Scientist: The target is an HPr domain-containing protein from Planctomycetota.

Target sequence: MAGSEPKVTRTVVVNNCEGVHARAATLIAELVRRFDSRVKLANHSDRVEGTDVLQILSLGAAQGEELVIEATGHDAEKVLEALARLFADSFAEN

Starting minibinder: SSSDEDIRILKLIVERFEKAIDEGDEETAKKALRAFQNVLKDFKKKNSDDNDDLIKFLKKIFKKLKKRFEKKFGKKKKKKDDD

The two are predicted to dock like this:
């Protein structure tokens, strides 16, 4: 299997008032690790590995900002849907 | 508390930064600086009235990390020196 796997993307919005802070970044990374797909998160300026808490924090995503989630792999749509729910649930905060 | 979690994460970021410096990994070191700044910004908002001395201490740490980054990678040095 030498060809590229399909890359799927989804835009999410940061809804929680504190943004993607330490706990949120940890939850994202833990969720992504449950899937086989490679996941990246991107803002206007940068793209980071979805399994890396430090890189996620480097994005500085604040309330109201959009992130693009990119996933490649056989369960890419599943991980994107799981992440969309995590963002929509505001990382289970309040 | 979420403030305790922020402090724990800041310590981990410093550890990752130091490893990146030792390995010459400029991109990871740069992202560590940004992560530190972002977490410190959030920490300041949560603790603006209660922890001025700690915030000043963390700002000094950030400045030290920036200086180490510039010393190791040279923000304005010419790239041609390596060639």

The structures of the complexes, and the binding outcomes judged from them, are all computed rather than measured.

The first candidate carries A32Q in the binder's second helix. Which bin does it go in: stronger binder, weaker binder or no change?

Colleague: Weaker, by a large predicted margin. Binder Ala32 rests against target Leu54, whereas glutamine only grazes target Leu54 and Gln55. Elsewhere, binder Leu12 meets target Leu54 and binder Lys31 hydrogen-bonds to the backbone of target Arg47, but binder Glu5 leaves target Arg23. The longer, polar side chain probably fits poorly and shifts the binder. The starting sequence remains the working design.

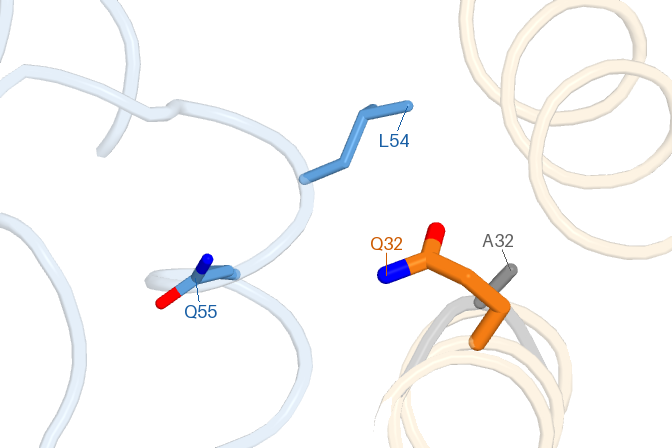
A32Q, with the old side chain in gray, the new one in orange, and target Leu54 and Gln55 in blue. Each close-up shows one of several predicted models, with close polar atoms joined by dashes; the discussion ignores those that don't recur across predictions.

Scientist: Would you expect K46S to loosen the binder's hold?

Colleague: No, the predicted hold is about the same. Neither lysine nor serine keeps a lasting contact with the target from this spot in the second helix, so there seems little to lose. Binder Glu5 again slips off target Arg23, at no clear cost. The swap is not kept.

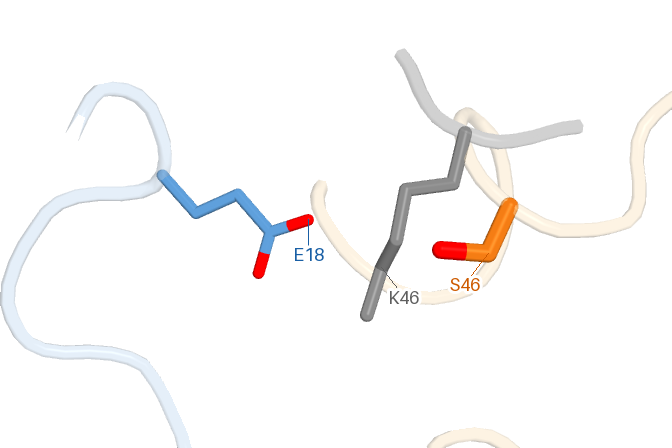
K46S, shown with target Glu18.

Scientist: Is I13V, in the first helix, bad news for binding?

Colleague: Yes, predicted binding suffers. Binder Ile13 lies against target Leu54, and valine does too, so the contacts alone don't explain the drop. Valine is a carbon smaller and may cover that leucine less fully. Isoleucine stays.

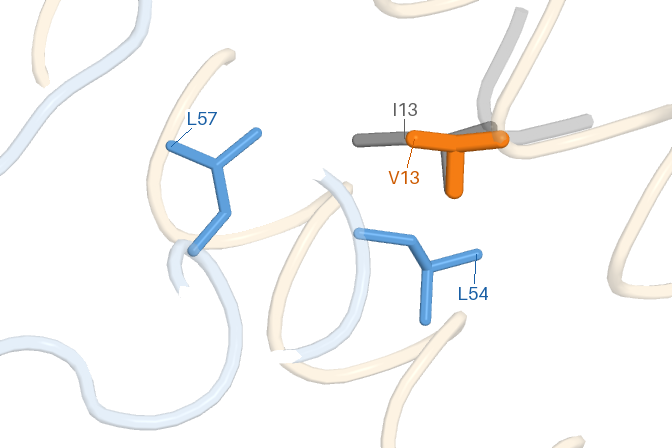
I13V, shown with target Leu54 and Leu57.

Scientist: Is E5M predicted to improve on the working design?

Colleague: No, they are roughly equal. Glu5, early in the binder's first helix, leans on target Arg23. Methionine keeps that contact and also reaches target Ala22. The added nonpolar contact may only offset the loss of a negative charge near the arginine. The working design is unchanged.

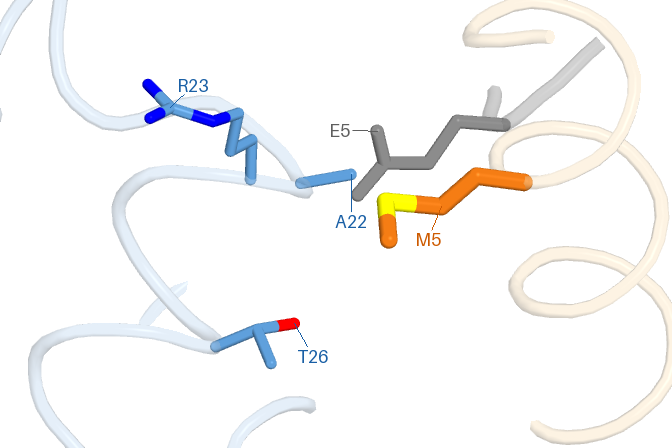
E5M, shown with target Ala22, Arg23 and Thr26.

Scientist: How would you sort I9E together with D42L: stronger, weaker or unchanged?

Colleague: Much weaker in the prediction, which no longer places the binder reliably on the target. Beforehand, Ile9 in the binder's first helix brushes target Ala22 and Leu57, and Asp42 in its second brushes target Glu18 and His21. The swaps put a charge beside nonpolar residues and a greasy side chain beside polar ones. Either mismatch could be responsible, and both swaps are dropped.

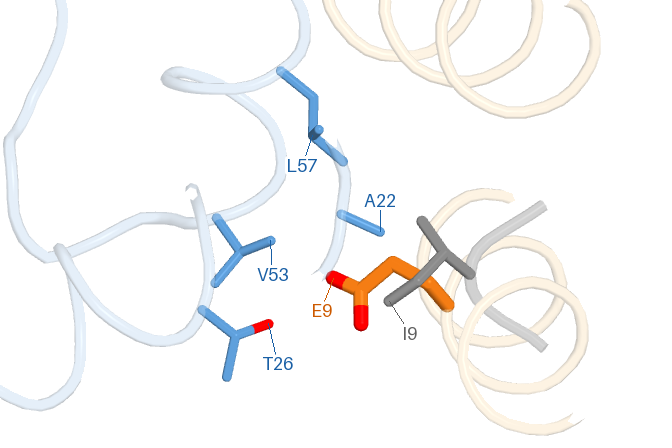
I9E, shown with target Ala22, Thr26, Val53 and Leu57.

Scientist: Does V39L, in the second helix, loosen the grip?

Colleague: Yes, the modelled grip loosens greatly. Binder Val39 sits against target Leu57, while leucine gives that up and only skims target Ala22. Binder Lys31 gains a hydrogen bond to the backbone of target Arg47, and binder Glu5 loses target Arg23. Both side chains are hydrophobic, so shape is the likely issue, with compact valine fitting where the longer leucine does not. Valine stays.

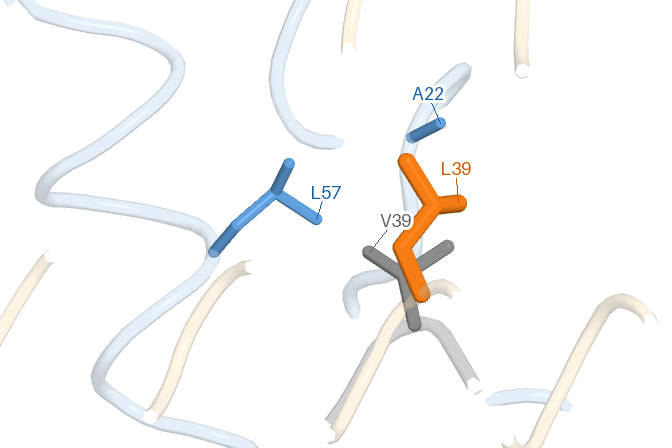
V39L, shown with target Ala22 and Leu57.

Scientist: Plainly put, does K31R hurt binding?

Colleague: No, predicted binding rises. Lys31, in the binder's second helix, lies against target Gln55 and Ser58. Arginine preserves those contacts and adds a salt bridge to target Asp46 and a hydrogen bond to target Ser58. The charge is the same, so the gain probably comes from arginine's longer reach and its broad, hydrogen-bonding tip. K31R enters the working design.

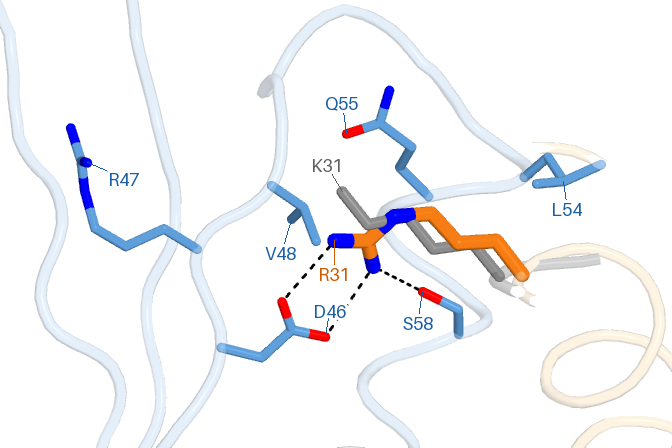
K31R, shown with target Asp46, Arg47, Val48, Leu54, Gln55 and Ser58.

Scientist: Would A35M be an improvement on that design?

Colleague: No, it is predicted to be a large step backward. Ala35, in the binder's second helix, nestles against target Leu57, and with methionine there is no dependable bound arrangement. Alanine's small size likely lets the helix lie close to the target, leaving no room for a long side chain. The swap is discarded.

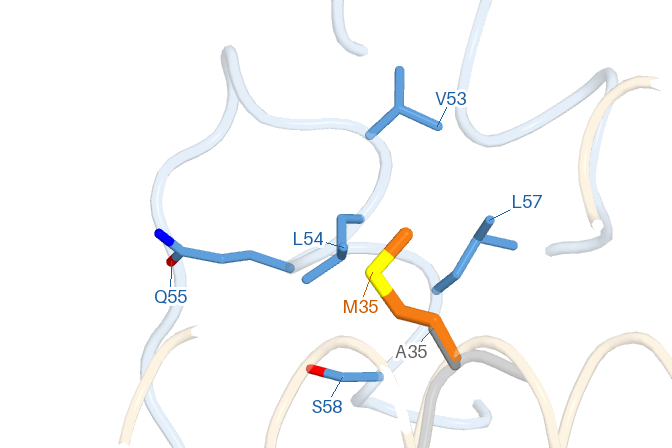
A35M laid onto the earlier design's pose, with target Val53, Leu54, Gln55, Leu57 and Ser58.

Scientist: Stronger, weaker or no change: where does K41R belong?

Colleague: It is a stronger binder, as computed. Neither lysine nor arginine holds a steady target contact from this second-helix position, so direct contacts don't explain it. Elsewhere, binder Arg31 gains a hydrogen bond to the backbone of target Arg47, and binder Ala35 settles against target Ser58. Binder Glu27 also comes near the like-charged target Asp46. The benefit may be an indirect change in how the helix sits. K41R is carried forward with K31R.

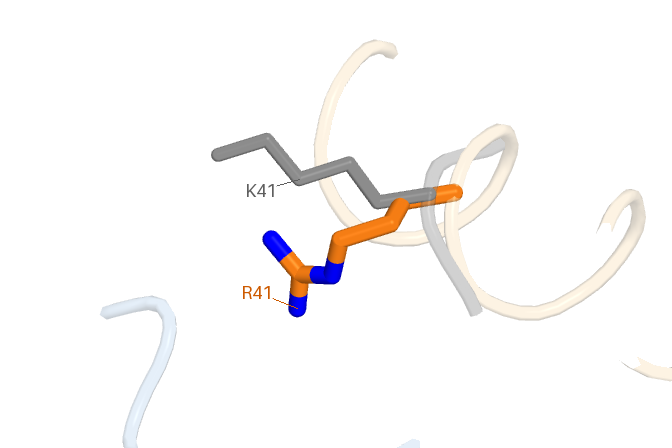
K41R, with no target residue close enough to be drawn.

Scientist: Would you expect E5L with D42N to weaken the hold?

Colleague: No, the pair is predicted to tighten it. In the working design, binder Glu5 only grazes target Ala22, Arg23 and Thr26, while leucine sits firmly against the alanine and arginine. Binder Asp42 just brushes target His21, while asparagine rests on it and hydrogen-bonds to the backbone of target Glu18. Binder Asn38 also gains a hydrogen bond to the backbone of target Val20.

Leucine plausibly suits the alanine and the arginine's nonpolar stem, and asparagine offers a hydrogen-bond donor in place of a negative charge near a glutamate. Neither swap is tried alone, so the credit belongs to the pair. Both join the working design.

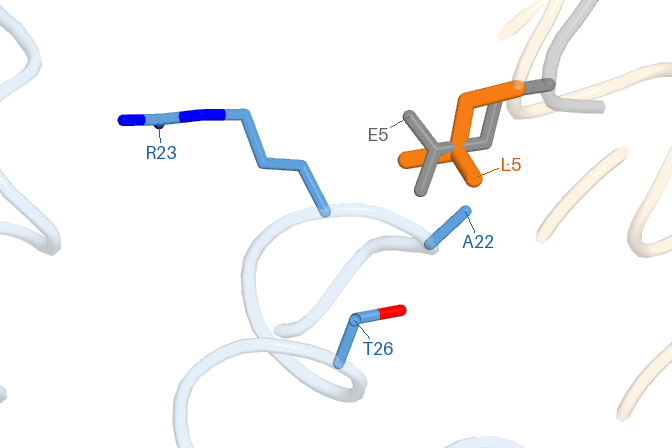
E5L, shown with target Ala22, Arg23 and Thr26.

Scientist: Is S2D bad news for binding?

Colleague: No, the prediction is neutral. Ser2, at the start of the binder's first helix, has no stable target contact, and aspartate makes only a glancing one with target Arg23. Meanwhile binder Asn42 loses its hydrogen bond to the backbone of target Glu18. The opposite charges may meet too loosely to help. The swap is left out.

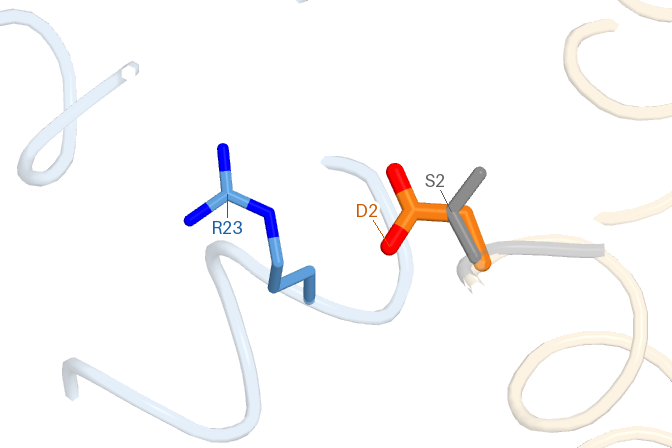
S2D, shown with target Arg23.

Scientist: Does the candidate with L5I and R16F come out ahead of the working design?

Colleague: No, it is predicted to fall far behind. At binder position 5, isoleucine keeps target Arg23 but loses target Ala22. Further along the first helix, binder Arg16 forms a salt bridge with target Asp52 and lies against target Leu54, and phenylalanine retains only the leucine contact.

The second helix's contacts shift too. Binder Arg31 trades its hydrogen bond to target Arg47 for one to target Ser58, binder Ala32 meets target Leu54, and binder Ala35 and Glu27 draw away from target Ser58 and Asp46, respectively. The lost salt bridge is a plausible cause, but its effect can't be separated from that of L5I. Neither swap is kept.

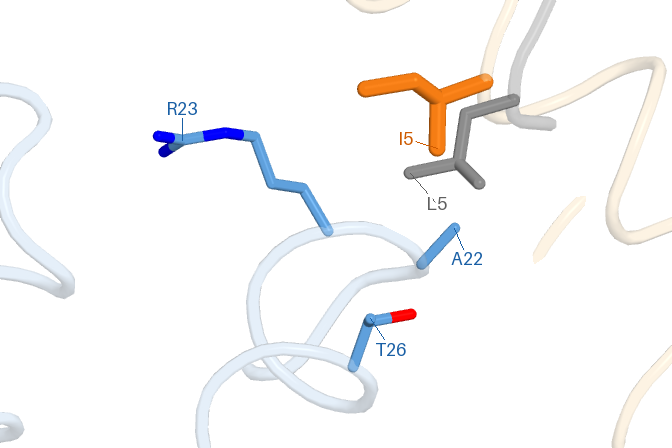
L5I, shown with target Ala22, Arg23 and Thr26.

Scientist: Which bin takes T28E plus D49G: stronger, weaker or no change?

Colleague: No change is predicted. Thr28, in the binder's second helix, has no regular partner on the target, and glutamate there comes near target Asp52. Those charges should repel, though water may screen them. Binder position 49 is in a loop and makes no lasting target contact as either aspartate or glycine. The working design stays as it is.

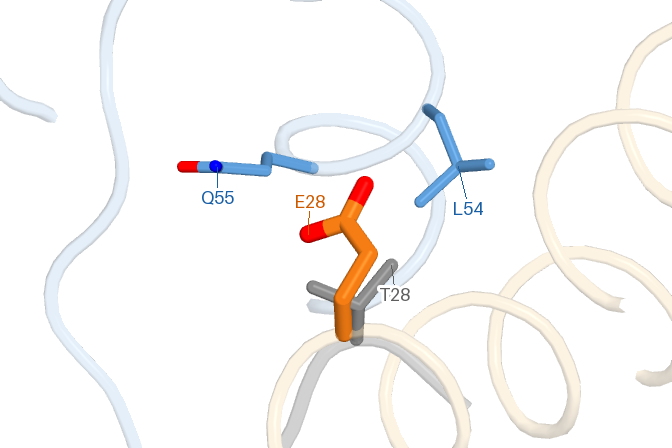
T28E, shown with target Leu54 and Gln55.

Scientist: Should R31T loosen the binder's grip?

Colleague: Yes, the predicted grip is far looser. Binder Arg31 forms a salt bridge with target Asp46, hydrogen-bonds to the backbone of target Arg47 and lies along target Gln55 and Ser58. Threonine touches only target Leu54 and Gln55. Binder Asn38 also loses its bond to target Val20, binder Asn42 comes off target His21, and binder Glu27 moves away from target Asp46. Together with lysine's poorer showing, this suggests the site rewards a long, positive side chain that reaches the aspartate. Arginine stays.

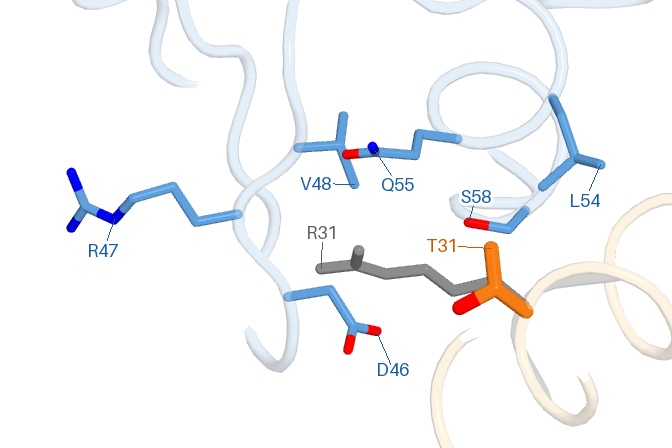
R31T, shown with target Asp46, Arg47, Val48, Leu54, Gln55 and Ser58.

Scientist: Do F36Y and K46R together spell trouble for binding?

Colleague: No, computed binding is about level. In the binder's second helix, position 36 has no persistent target contact with either aromatic ring. At binder position 46, arginine forms a salt bridge with target Glu18 that lysine lacks. An exposed bridge may barely repay the cost of shedding water and ordering a flexible side chain. Neither swap is adopted.

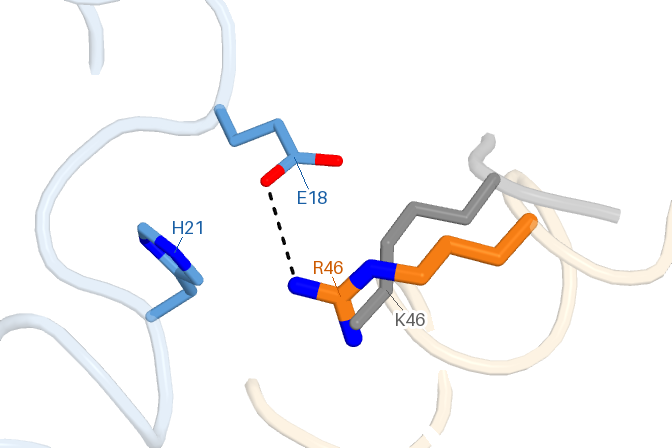
K46R, shown with target Glu18 and His21.

Scientist: Is K46R paired with T28E predicted to be an improvement?

Colleague: No, that candidate is roughly equal to the working design. Where binder Lys46 and Thr28 have no steady partners, arginine bridges to target Glu18 and glutamate approaches the like-charged target Asp52. Attraction and repulsion could cancel, but each swap also appears in another neutral pair, so more likely neither matters much. Both are set aside.

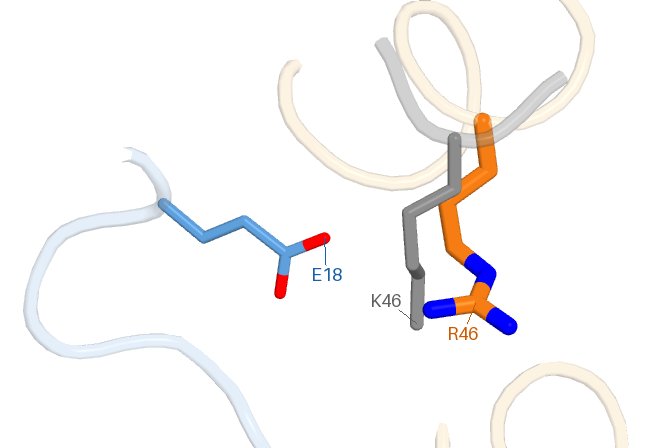
K46R, shown with target Glu18.

Scientist: And K45R: stronger binder, weaker binder or no change?

Colleague: No change, according to the prediction. Lys45, late in the binder's second helix, lightly touches target Cys17, and arginine hydrogen-bonds to that residue's backbone. The new bond may simply replace one to water. The swap is not carried forward.

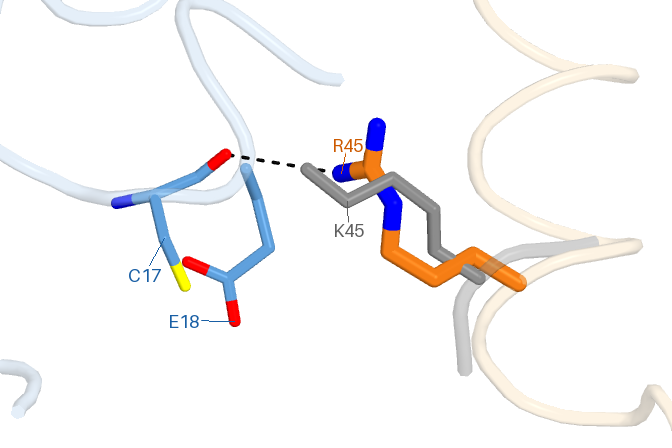
K45R, shown with target Cys17 and Glu18.

Scientist: Which design is best overall?

Colleague: The one carrying E5L, K31R, K41R and D42N. It is predicted to bind far better than the start, and its interface is modelled with confidence.

Final sequence: SSSDLDIRILKLIVERFEKAIDEGDEETAKRALRAFQNVLRNFKKKNSDDNDDLIKFLKKIFKKLKKRFEKKFGKKKKKKDDD

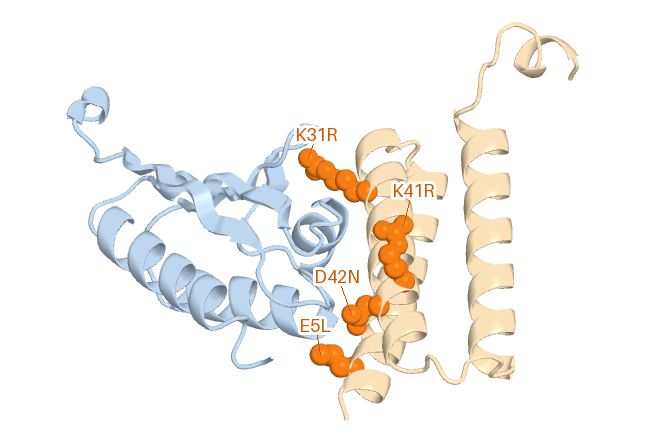
The whole final complex, with the target in pale blue, the binder in pale orange and the side chains that differ from the start as orange spheres.

Scientist: What does this target want from a binder?

Colleague: The predictions favor a closely fitted nonpolar center, with binder Ile13 on target Leu54, and the small Ala35 and compact Val39 of the binder on target Leu57. Beside them, binder Leu5 and Ile9 cover target Ala22.

Around that center, they favor arginines facing the target's aspartates. The evidence is clearest for binder Arg31 at target Asp46. Binder Arg34 bridges to the same aspartate and binder Arg16 to target Asp52, though neither is tested alone. Neutral amides suit the target's exposed backbone, with binder Asn38 bonding to target Val20 and Leu57, and binder Asn42 to target Glu18. The binder's Asn42 and Leu5 are favored as a pair, and its Arg41 helps without a steady contact.

The predictions argue against enlarging binder Ala32, Ala35 or Val39, or shortening binder Ile13 or Arg31. They also disfavor I9E with D42L, and L5I with R16F. Extra polar contacts from binder positions 45 and 46 bring no clear predicted gain, so a new bond is not by itself a sign of a better design.